The binder covered a mostly helical surface of a nucleotidyltransferase from Bacillota. Small and hydrophobic side chains lined the middle of this surface, with charged residues and a loop tyrosine around its edges.

Target sequence: MKKFDNFCLALENLNDVYNYDEPYENVVLTGLVALYEICFEQSWKAMKEILEYSGFEESATGSPRQVLKTAYKAGLIKDEKVWIEALASRNNVAHAYNKAIALDIVKAVRDRYYGMFEELKKEVEKKWI

Starting binder: SLSPEQKEKRKKDIRAIKVELRKLRRKLFKLKKELENSKGDDEDIEFQIERTEIMIEIFESVLDPLQQ

Computed backbone of the complex, before any changes:
């Protein structure tokens, strides 16, 4: 599954968040935000691919939010709230020139979103492929 | 109204971001050449292009306000 492979690679790259600590150089903070956006984008595309492969009709539609709802109902993800928060954080990447917003995103990645992505990867590997 | 320390920090930030942007733009150019040579049908190269373009966009969005 190509989209799932891309997600796994993006998640490997995102592990780099743990190689840095505050205070962040601006270039580092910017790079970590970019890795997060890439990983989030690949995660919902991977969910869509997996749901379609598993017989959910184009779940299928186009929006990340609709894919997340279907993934939760299908049992592919267990905590819809954290995924909706992650979507909001991904939308806030447009404002990452604001250091407070960028820092909030990176802290959430370290504390909550990285583990959320790992949980998805393990679920897919265990039950869906 | 930035302090002298803040002005120096801004200059350092601009320099570092520009270095990264040059690296990313060079990488993007090489990837696009590779895709051309593969006649546009290598999904791994296409993914690398996509992520490189996202990174450039974000670094540019941070750089622009710093410069004015």
């Amino acid at each position: 599954m190509k989209k799932f492979d891309n997600f796994c690679l993006a998640l490997e790259n995102l592990n780099d968040v743990y190689n840095y600590d505050e205070p962040y150089e601006n270039v580092v903070l910017t790079g970590l935000v970019a890795l997060y956006e890439i990983c989030f984008e690949q995660s919902w595309k991977a969910m869509k691919e997996i749901l379609e492969y598993s017989g959910f009709e184009e779940s299928a539609t186009g929006s990340p939010r609709q894919v997340l709802k279907t993934a939760y109902k299908a049992g592919l993800i267990k905590d819809e709230k954290v995924w909706i928060e992650a979507l909001a954080s991904r939308n806030n990447v447009a404002h990452a020139y604001n250091k407070a917003i960028a820092l909030d995103i990176v802290k959430a990645v370290r504390d909550r979103y990285y583990g959320m992505f790992e949980e998805l990867k393990k679920e897919v590997e265990k039950k869906w492929i | 109204s930035l302090s002298p320390e803040q002005k120096e920090k801004r200059k350092k930030d601009i320099r570092a971001i520009k270095v990264e942007l040059r690296k990313l733009r060079r990488k993007l150019f090489k990837l696009k050449k590779e895709l051309e040579n593969s006649k546009g049908d290598d999904e791994d190269i296409e993914f690398q292009i996509e992520r490189t373009e996202i990174m450039i966009e974000i670094f540019e969005s941070v750089l622009d306000p710093l410069q004015q």

The binder's first helix lay against target Asn26 and Val27. Its second ran from target Lys2, across Ile38, Ala34 and Thr30, to Tyr97. All structures, gains, losses and ties described here were estimated by computation, not measured. Each variant was built on and compared with the parent sequence, the best design up to that point.

Variant 1 was E50Q+M55K+V62P+P65V. Binder Glu50 had formed a salt bridge with target Lys45, and Met55 had grazed Ala34 and Ile38. Val62 had rested on target Thr30 and Tyr97, and Pro65 on Tyr97. Predicted affinity decreased sharply, and the binder could not be placed reliably. Losing the salt bridge or putting a proline inside the helix could each have contributed.

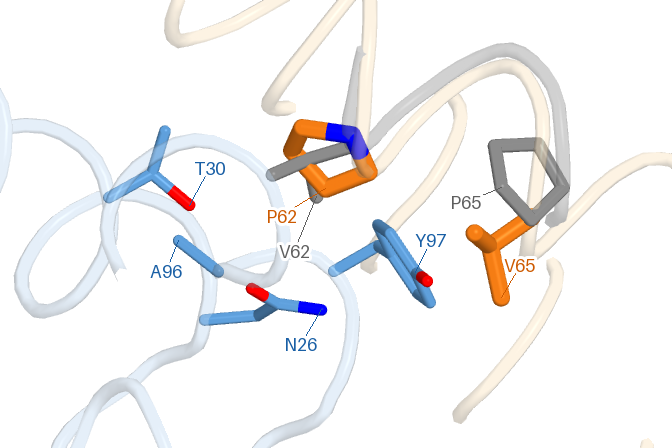
V62P and P65V, overlaid on the parent pose near Thr30 and Tyr97, with old side chains gray, new ones orange and target residues blue. Throughout, dashed lines are the polar contacts of just the one model drawn; a bond that most other predictions lack is treated as absent in the text.

Variant 2, E50W+F59W, replaced the partner of target Lys45 and the phenylalanine lying over target Val27, Thr30 and Gly31. It ranked far worse and had no dependable pose. Glycine leaves room for a ring to approach the target helix, but tryptophan may have been too large for that space.

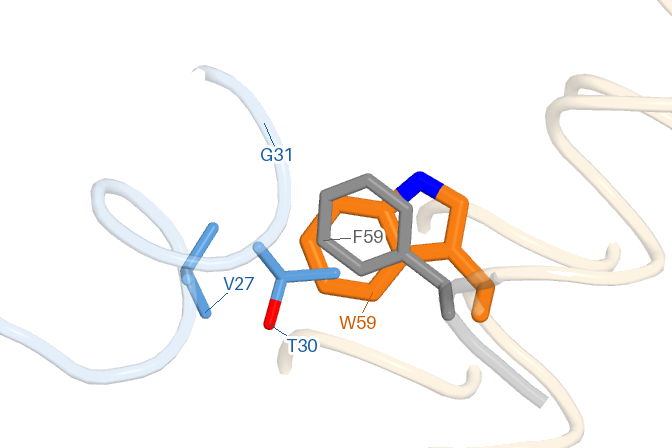
F59W beside target Val27, Thr30 and Gly31.

In variant 3, D44E+R51N+F59T+V62I, the edits reached Asp44, salt-bridged to target Lys2, and Arg51, which leaned on target Ile38, as well as binder Phe59 and Val62. It underperformed badly in silico, leaving its placement uncertain. One possible cause was that threonine cannot cover the surface a phenyl ring does.

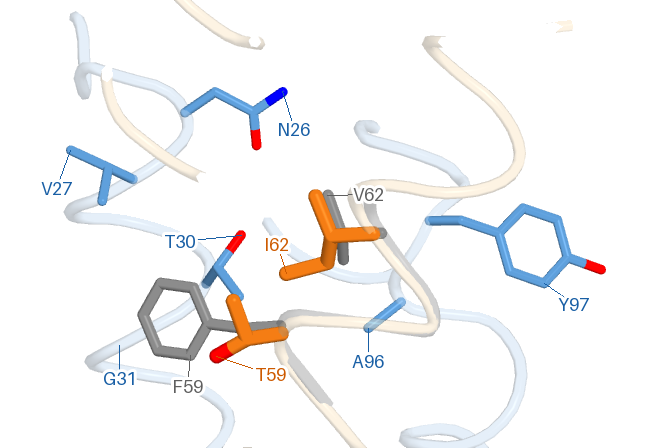
V62I and F59T, overlaid on the parent pose near target Val27, Thr30, Gly31 and Tyr97.

Variant 4 carried E43D+I58Y. Binder Glu43 had touched target Lys2, while Ile58 sat against target Ala34, Glu37 and Val93. The variant came out far behind in the prediction, without a trustworthy binding mode. Tyrosine may have crowded a site that accommodated the more compact isoleucine.

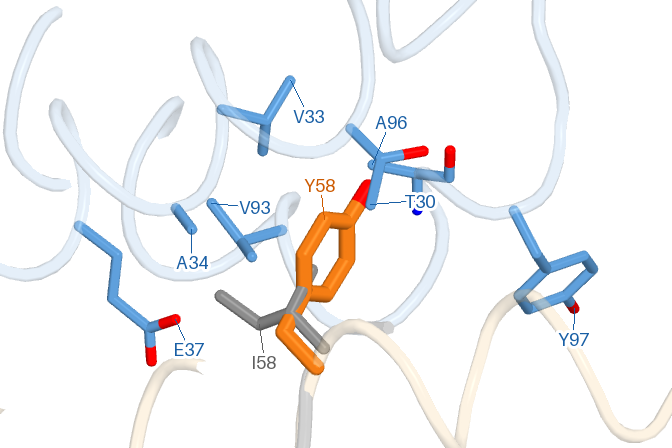
I58Y among target Ala34, Glu37 and Val93.

Variant 5, D13A+E20D, altered the first helix, where Asp13 had contacted target Asn26 close to the like-charged Glu25, and Glu20 had reached target Val27. Predicted affinity decreased steeply and no pose was well supported. Any relief of charge repulsion was perhaps outweighed by shortening both side chains.

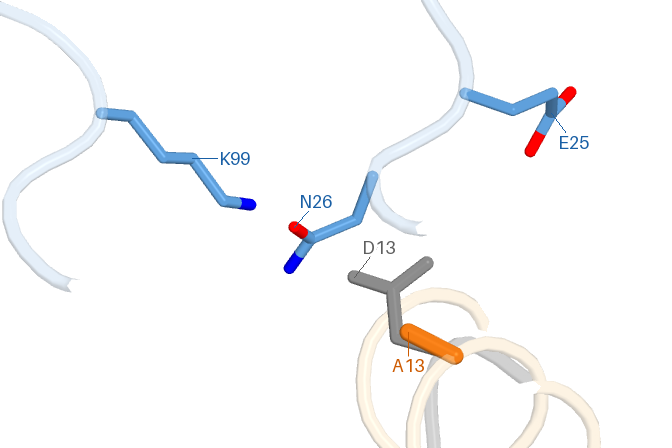
D13A, overlaid on the parent pose near target Glu25, Asn26 and Lys99.

Variant 6 combined I17A+V62L, at the binder isoleucine touching target Val27 and the valine touching Thr30 and Tyr97. It ranked much worse, with an unresolved docking arrangement. Alanine offers little contact surface and leucine is shaped differently from valine, but their effects could not be separated.

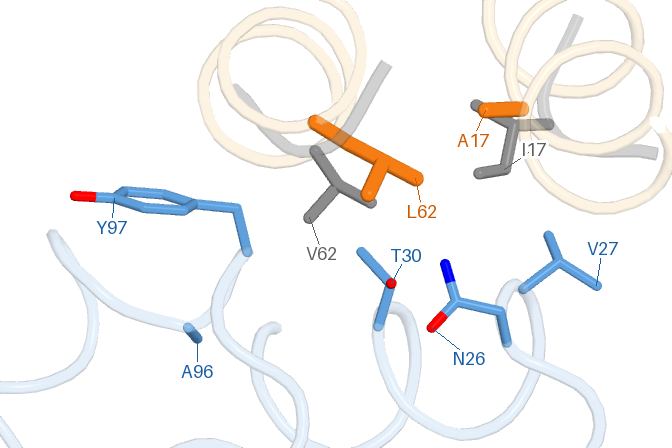
V62L and I17A near target Val27, Thr30 and Tyr97.

Variant 7 was I54M+I58K. Binder Ile54 had lain against target Glu37 and Ile38, next to Ile58 on Ala34, Glu37 and Val93. The modelled interface deteriorated greatly. Met54 kept the same partners, and Lys58 made a salt bridge with target Glu37 while touching Thr30, Ala34 and Val93, but binder Pro65 lost target Tyr97. The new charge pair may not have repaid the cost of bringing lysine into largely nonpolar surroundings.

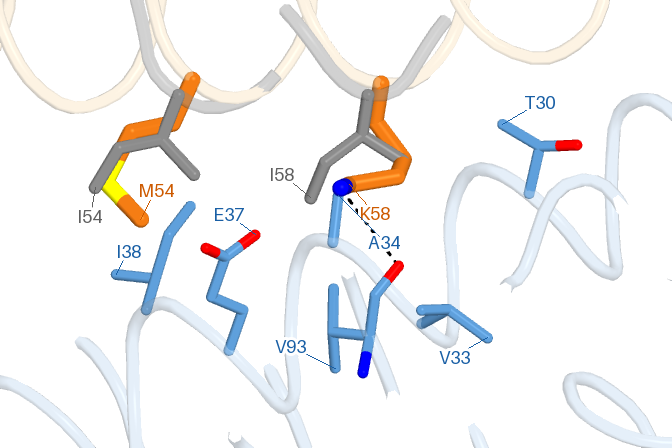
I58K and I54M near target Ala34, Glu37, Ile38 and Val93.

Variant 8, A16L+I54Y, enlarged the alanine facing target Val27 and the isoleucine facing Glu37 and Ile38. It underperformed by a wide margin in silico and gave no credible pose. A bulky ring at binder position 54 may have held the helices apart.

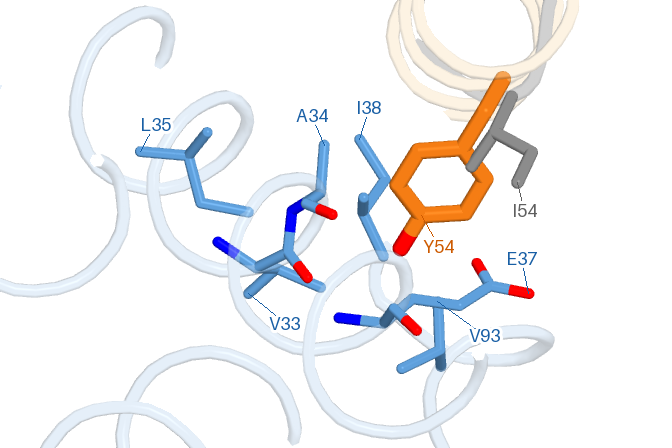
I54Y, overlaid on the parent pose near target Ala34, Glu37 and Ile38.

Variant 9 introduced E43Y+D44N+R51L+F59I. These binder positions had met target Lys2 (Glu43 and Asp44), Ile38 (Arg51) and the patch around Gly31 (Phe59). The prediction put it far behind, and its position on the target was unclear. Removing both acids near Lys2 along with the aromatic ring plausibly weakened separate parts of the interface.

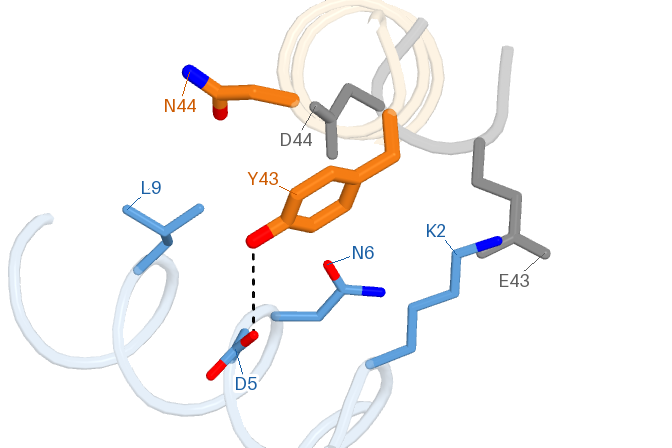
E43Y and D44N near target Lys2, Asp5 and Asn6.

Variant 10 was R51N+S61G. Binder Arg51 had leaned on target Ile38, and Ser61 had only brushed Tyr97. Predicted affinity increased. Asn51 still met target Ile38 and Gly61 remained marginal, so the contacts did not explain the gain. R51N had also appeared in variant 3, showing that it did not guarantee improvement. Both edits were carried into the new parent sequence.

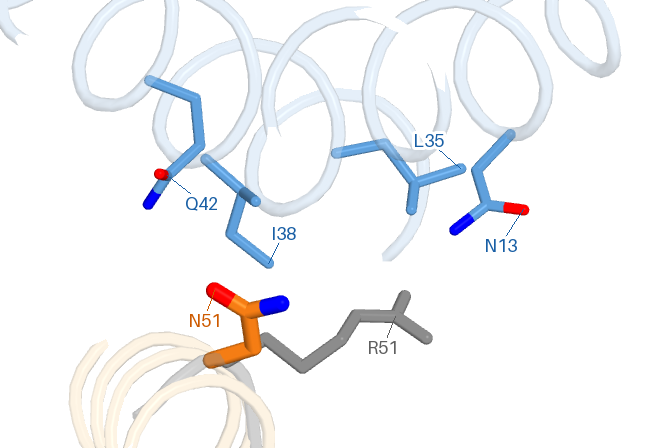
R51N near target Leu35, Ile38 and Gln42.

Variant 11, R10N+I17T, changed an arginine with no lasting target contact and the isoleucine against target Val27. It ranked worse. Asn10 stayed off the target and Thr17 hydrogen-bonded to target Asn26. However, binder Ala16 lost target Val27, and binder Lys9 lost the salt bridge it made with target Glu25 in the parent. In this setting, the hydrogen bond apparently did not offset the other changes.

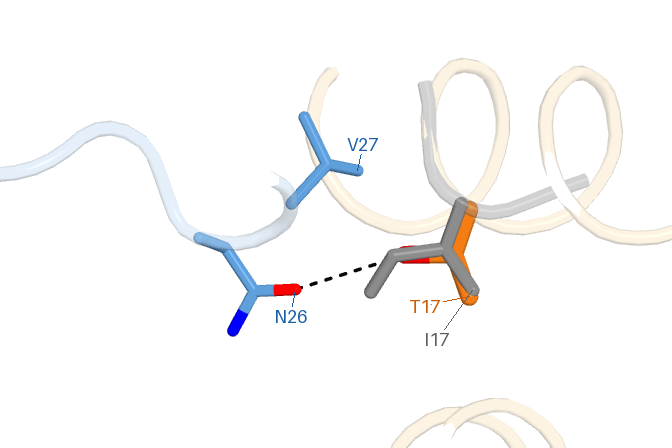
I17T beside target Asn26 and Val27.

Variant 12 tested K12E+L66N at the periphery, where binder Lys12 had no persistent partner and Leu66 just reached target Asn26. It underperformed in silico. Neither new residue engaged the target steadily. Binder Ile17 gained target Thr30 and binder Lys9 no longer lay near the like-charged target Lys99, so the contacts offered no clear reason for the decline.

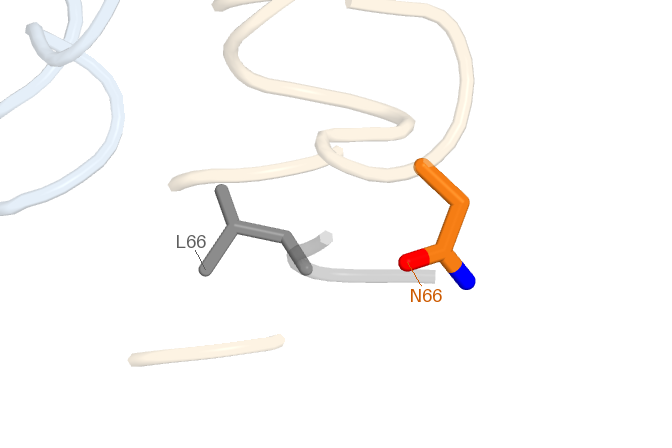
L66N, with the parent binder overlaid on the new pose and no target residue close enough to draw.

Variant 13, F59Y+P65L, replaced the ring over target Val27, Thr30 and Gly31 and the proline on Tyr97. Predicted affinity decreased. Tyr59 kept those contacts and hydrogen-bonded to the backbone of target Val27 and Gly31, while Leu65 stayed on Tyr97. Binder Val62 also gained contact with target Tyr97, and Asp13 a hydrogen bond to target Asn26. Burying the tyrosine hydroxyl may have cost more than its bonds returned, though P65L could also have been responsible.

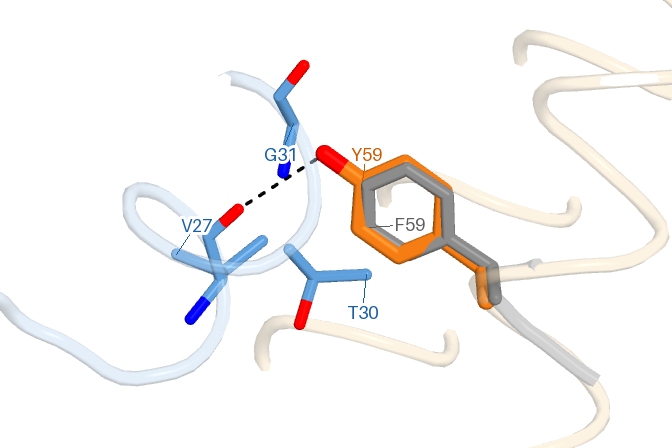
F59Y against target Val27, Thr30 and Gly31.

Variant 14 carried E20Y+N51H+I58M+L66N. In the parent, Glu20 and Leu66 lightly touched target Val27 and Asn26 respectively, Asn51 met Ile38, and Ile58 met Ala34, Glu37 and Val93. It ranked far worse and could not be docked with confidence. As with tyrosine and lysine, methionine at position 58 may have fitted less well than the branched isoleucine.

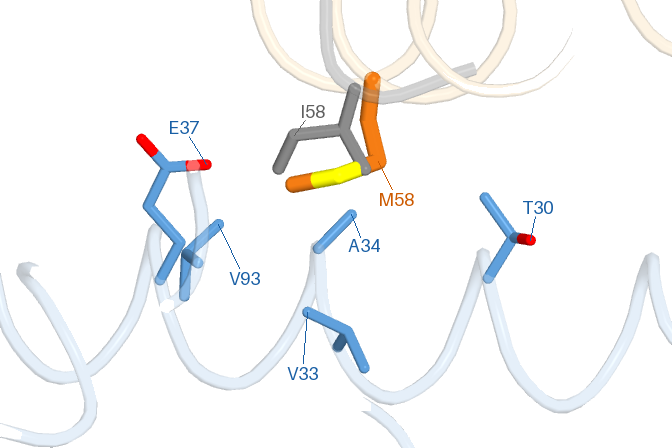
I58M near target Ala34, Glu37 and Val93.

Variant 15 was D13G+E43M+D44L+N51Y. Binder Asp13 lay by target Glu25 and Asn26 and, in this parent, formed a salt bridge with Lys99. Glu43 and Asp44 engaged target Lys2, and Asn51 touched Ile38. Predicted affinity decreased drastically, with no reliable pose. Stripping the acidic partners from target lysines at both ends of the site was a plausible cause.

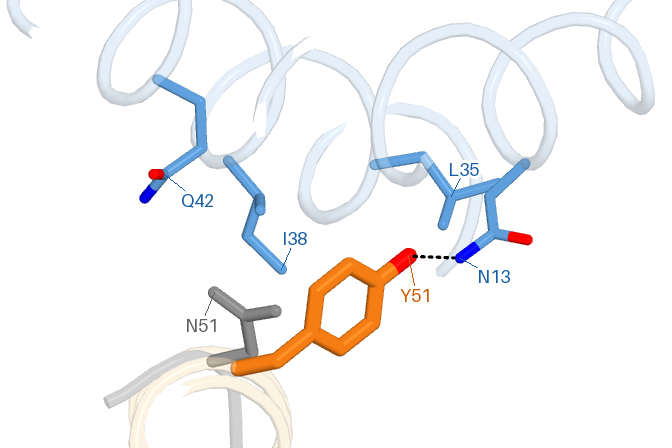
N51Y near target Leu35, Ile38 and Gln42.

Variant 16 combined A16L+I17T+M55F+P65F. Binder Ala16 and Ile17 had contacted target Val27, Met55 now lay against Ala34 and Ile38, and Pro65 against Tyr97. The modelled interface improved. Phe55 spread across target Gly31, Ala34, Leu35 and Ile38, and Phe65 met Tyr97. Thr17 hydrogen-bonded to target Asn26, while Leu16 only skimmed Val27. Binder Ile58 traded target Glu37 for Val33, Val62 gained Tyr97, and Lys9 lost both its salt bridge to Glu25 and its proximity to Lys99.

Broader nonpolar coverage by the phenylalanines was a likely reason, especially as A16L and I17T had each appeared in losing variants, but no edit was isolated. All four were carried into the parent sequence.

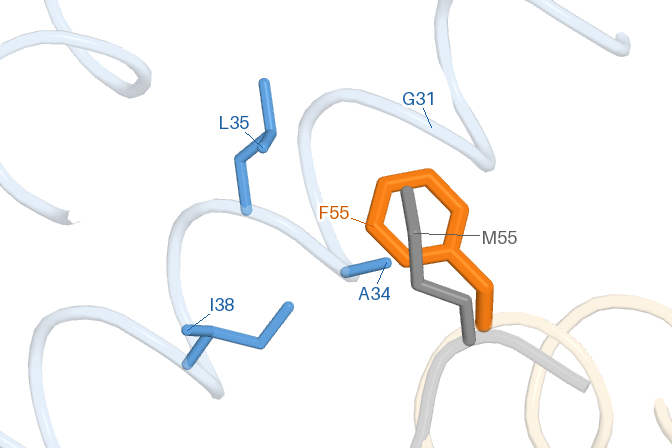
M55F against target Gly31, Ala34, Leu35 and Ile38.

Variant 17, L16M+F47M, changed the leucine skimming target Val27 and the phenylalanine on target Asn6 and Gln42. It came out about level in the prediction. Met16 remained marginal, Met47 kept only target Asn6, and binder Phe55 lost target Gly31. These positions seemed to tolerate another nonpolar side chain, but the parent sequence was kept.

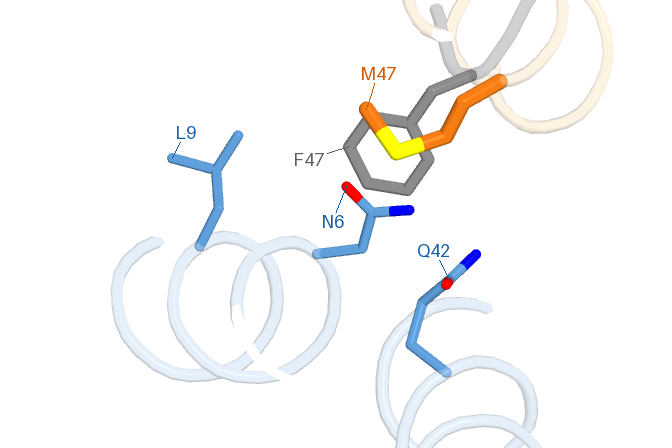
F47M near target Asn6, Leu9 and Gln42.

The best design overall was variant 16, which differed from the start by A16L+I17T+R51N+M55F+S61G+P65F. It ranked better than the starting binder, and its interface was predicted with confidence.

Final binder: SLSPEQKEKRKKDIRLTKVELRKLRRKLFKLKKELENSKGDDEDIEFQIENTEIFIEIFEGVLDFLQQ

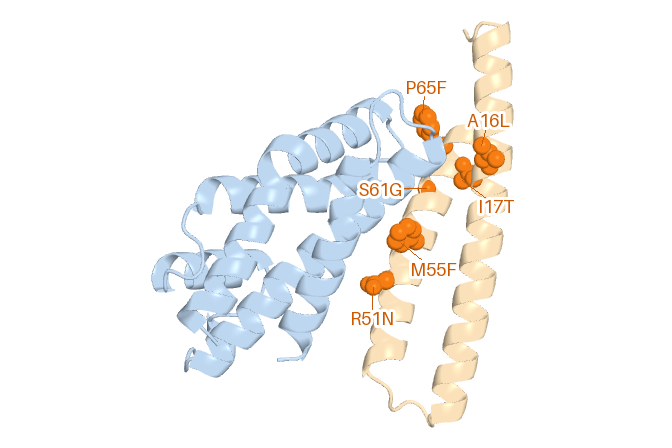
The final complex, with the target pale blue, the binder pale orange and side chains that differ from the start as orange spheres.

Because edits always came in groups, the preferences at single positions remain inferences. The predictions favored a nonpolar face on the binder's second helix. Phe55 and Phe59 covered the target from Val27 to Ile38, with compact, branched Ile54 against Glu37 and Ile38, and Ile58 against Val33, Ala34 and Val93. Binder Val62 and Phe65 engaged target Tyr97. Around this core, the favored design had an acid at position 44 for target Lys2, a small polar Asn51 by Ile38, and Asp13 and Thr17 by Asn26. Position 47 accepted phenylalanine or methionine.

The predictions disfavored variants that put bulkier or charged residues at 54 or 58, replaced Phe59 or Val62, or removed the acids at 13, 44 or 50. An added hydrogen bond or salt bridge was not enough to raise predicted affinity when it came with a polar group in the nonpolar core.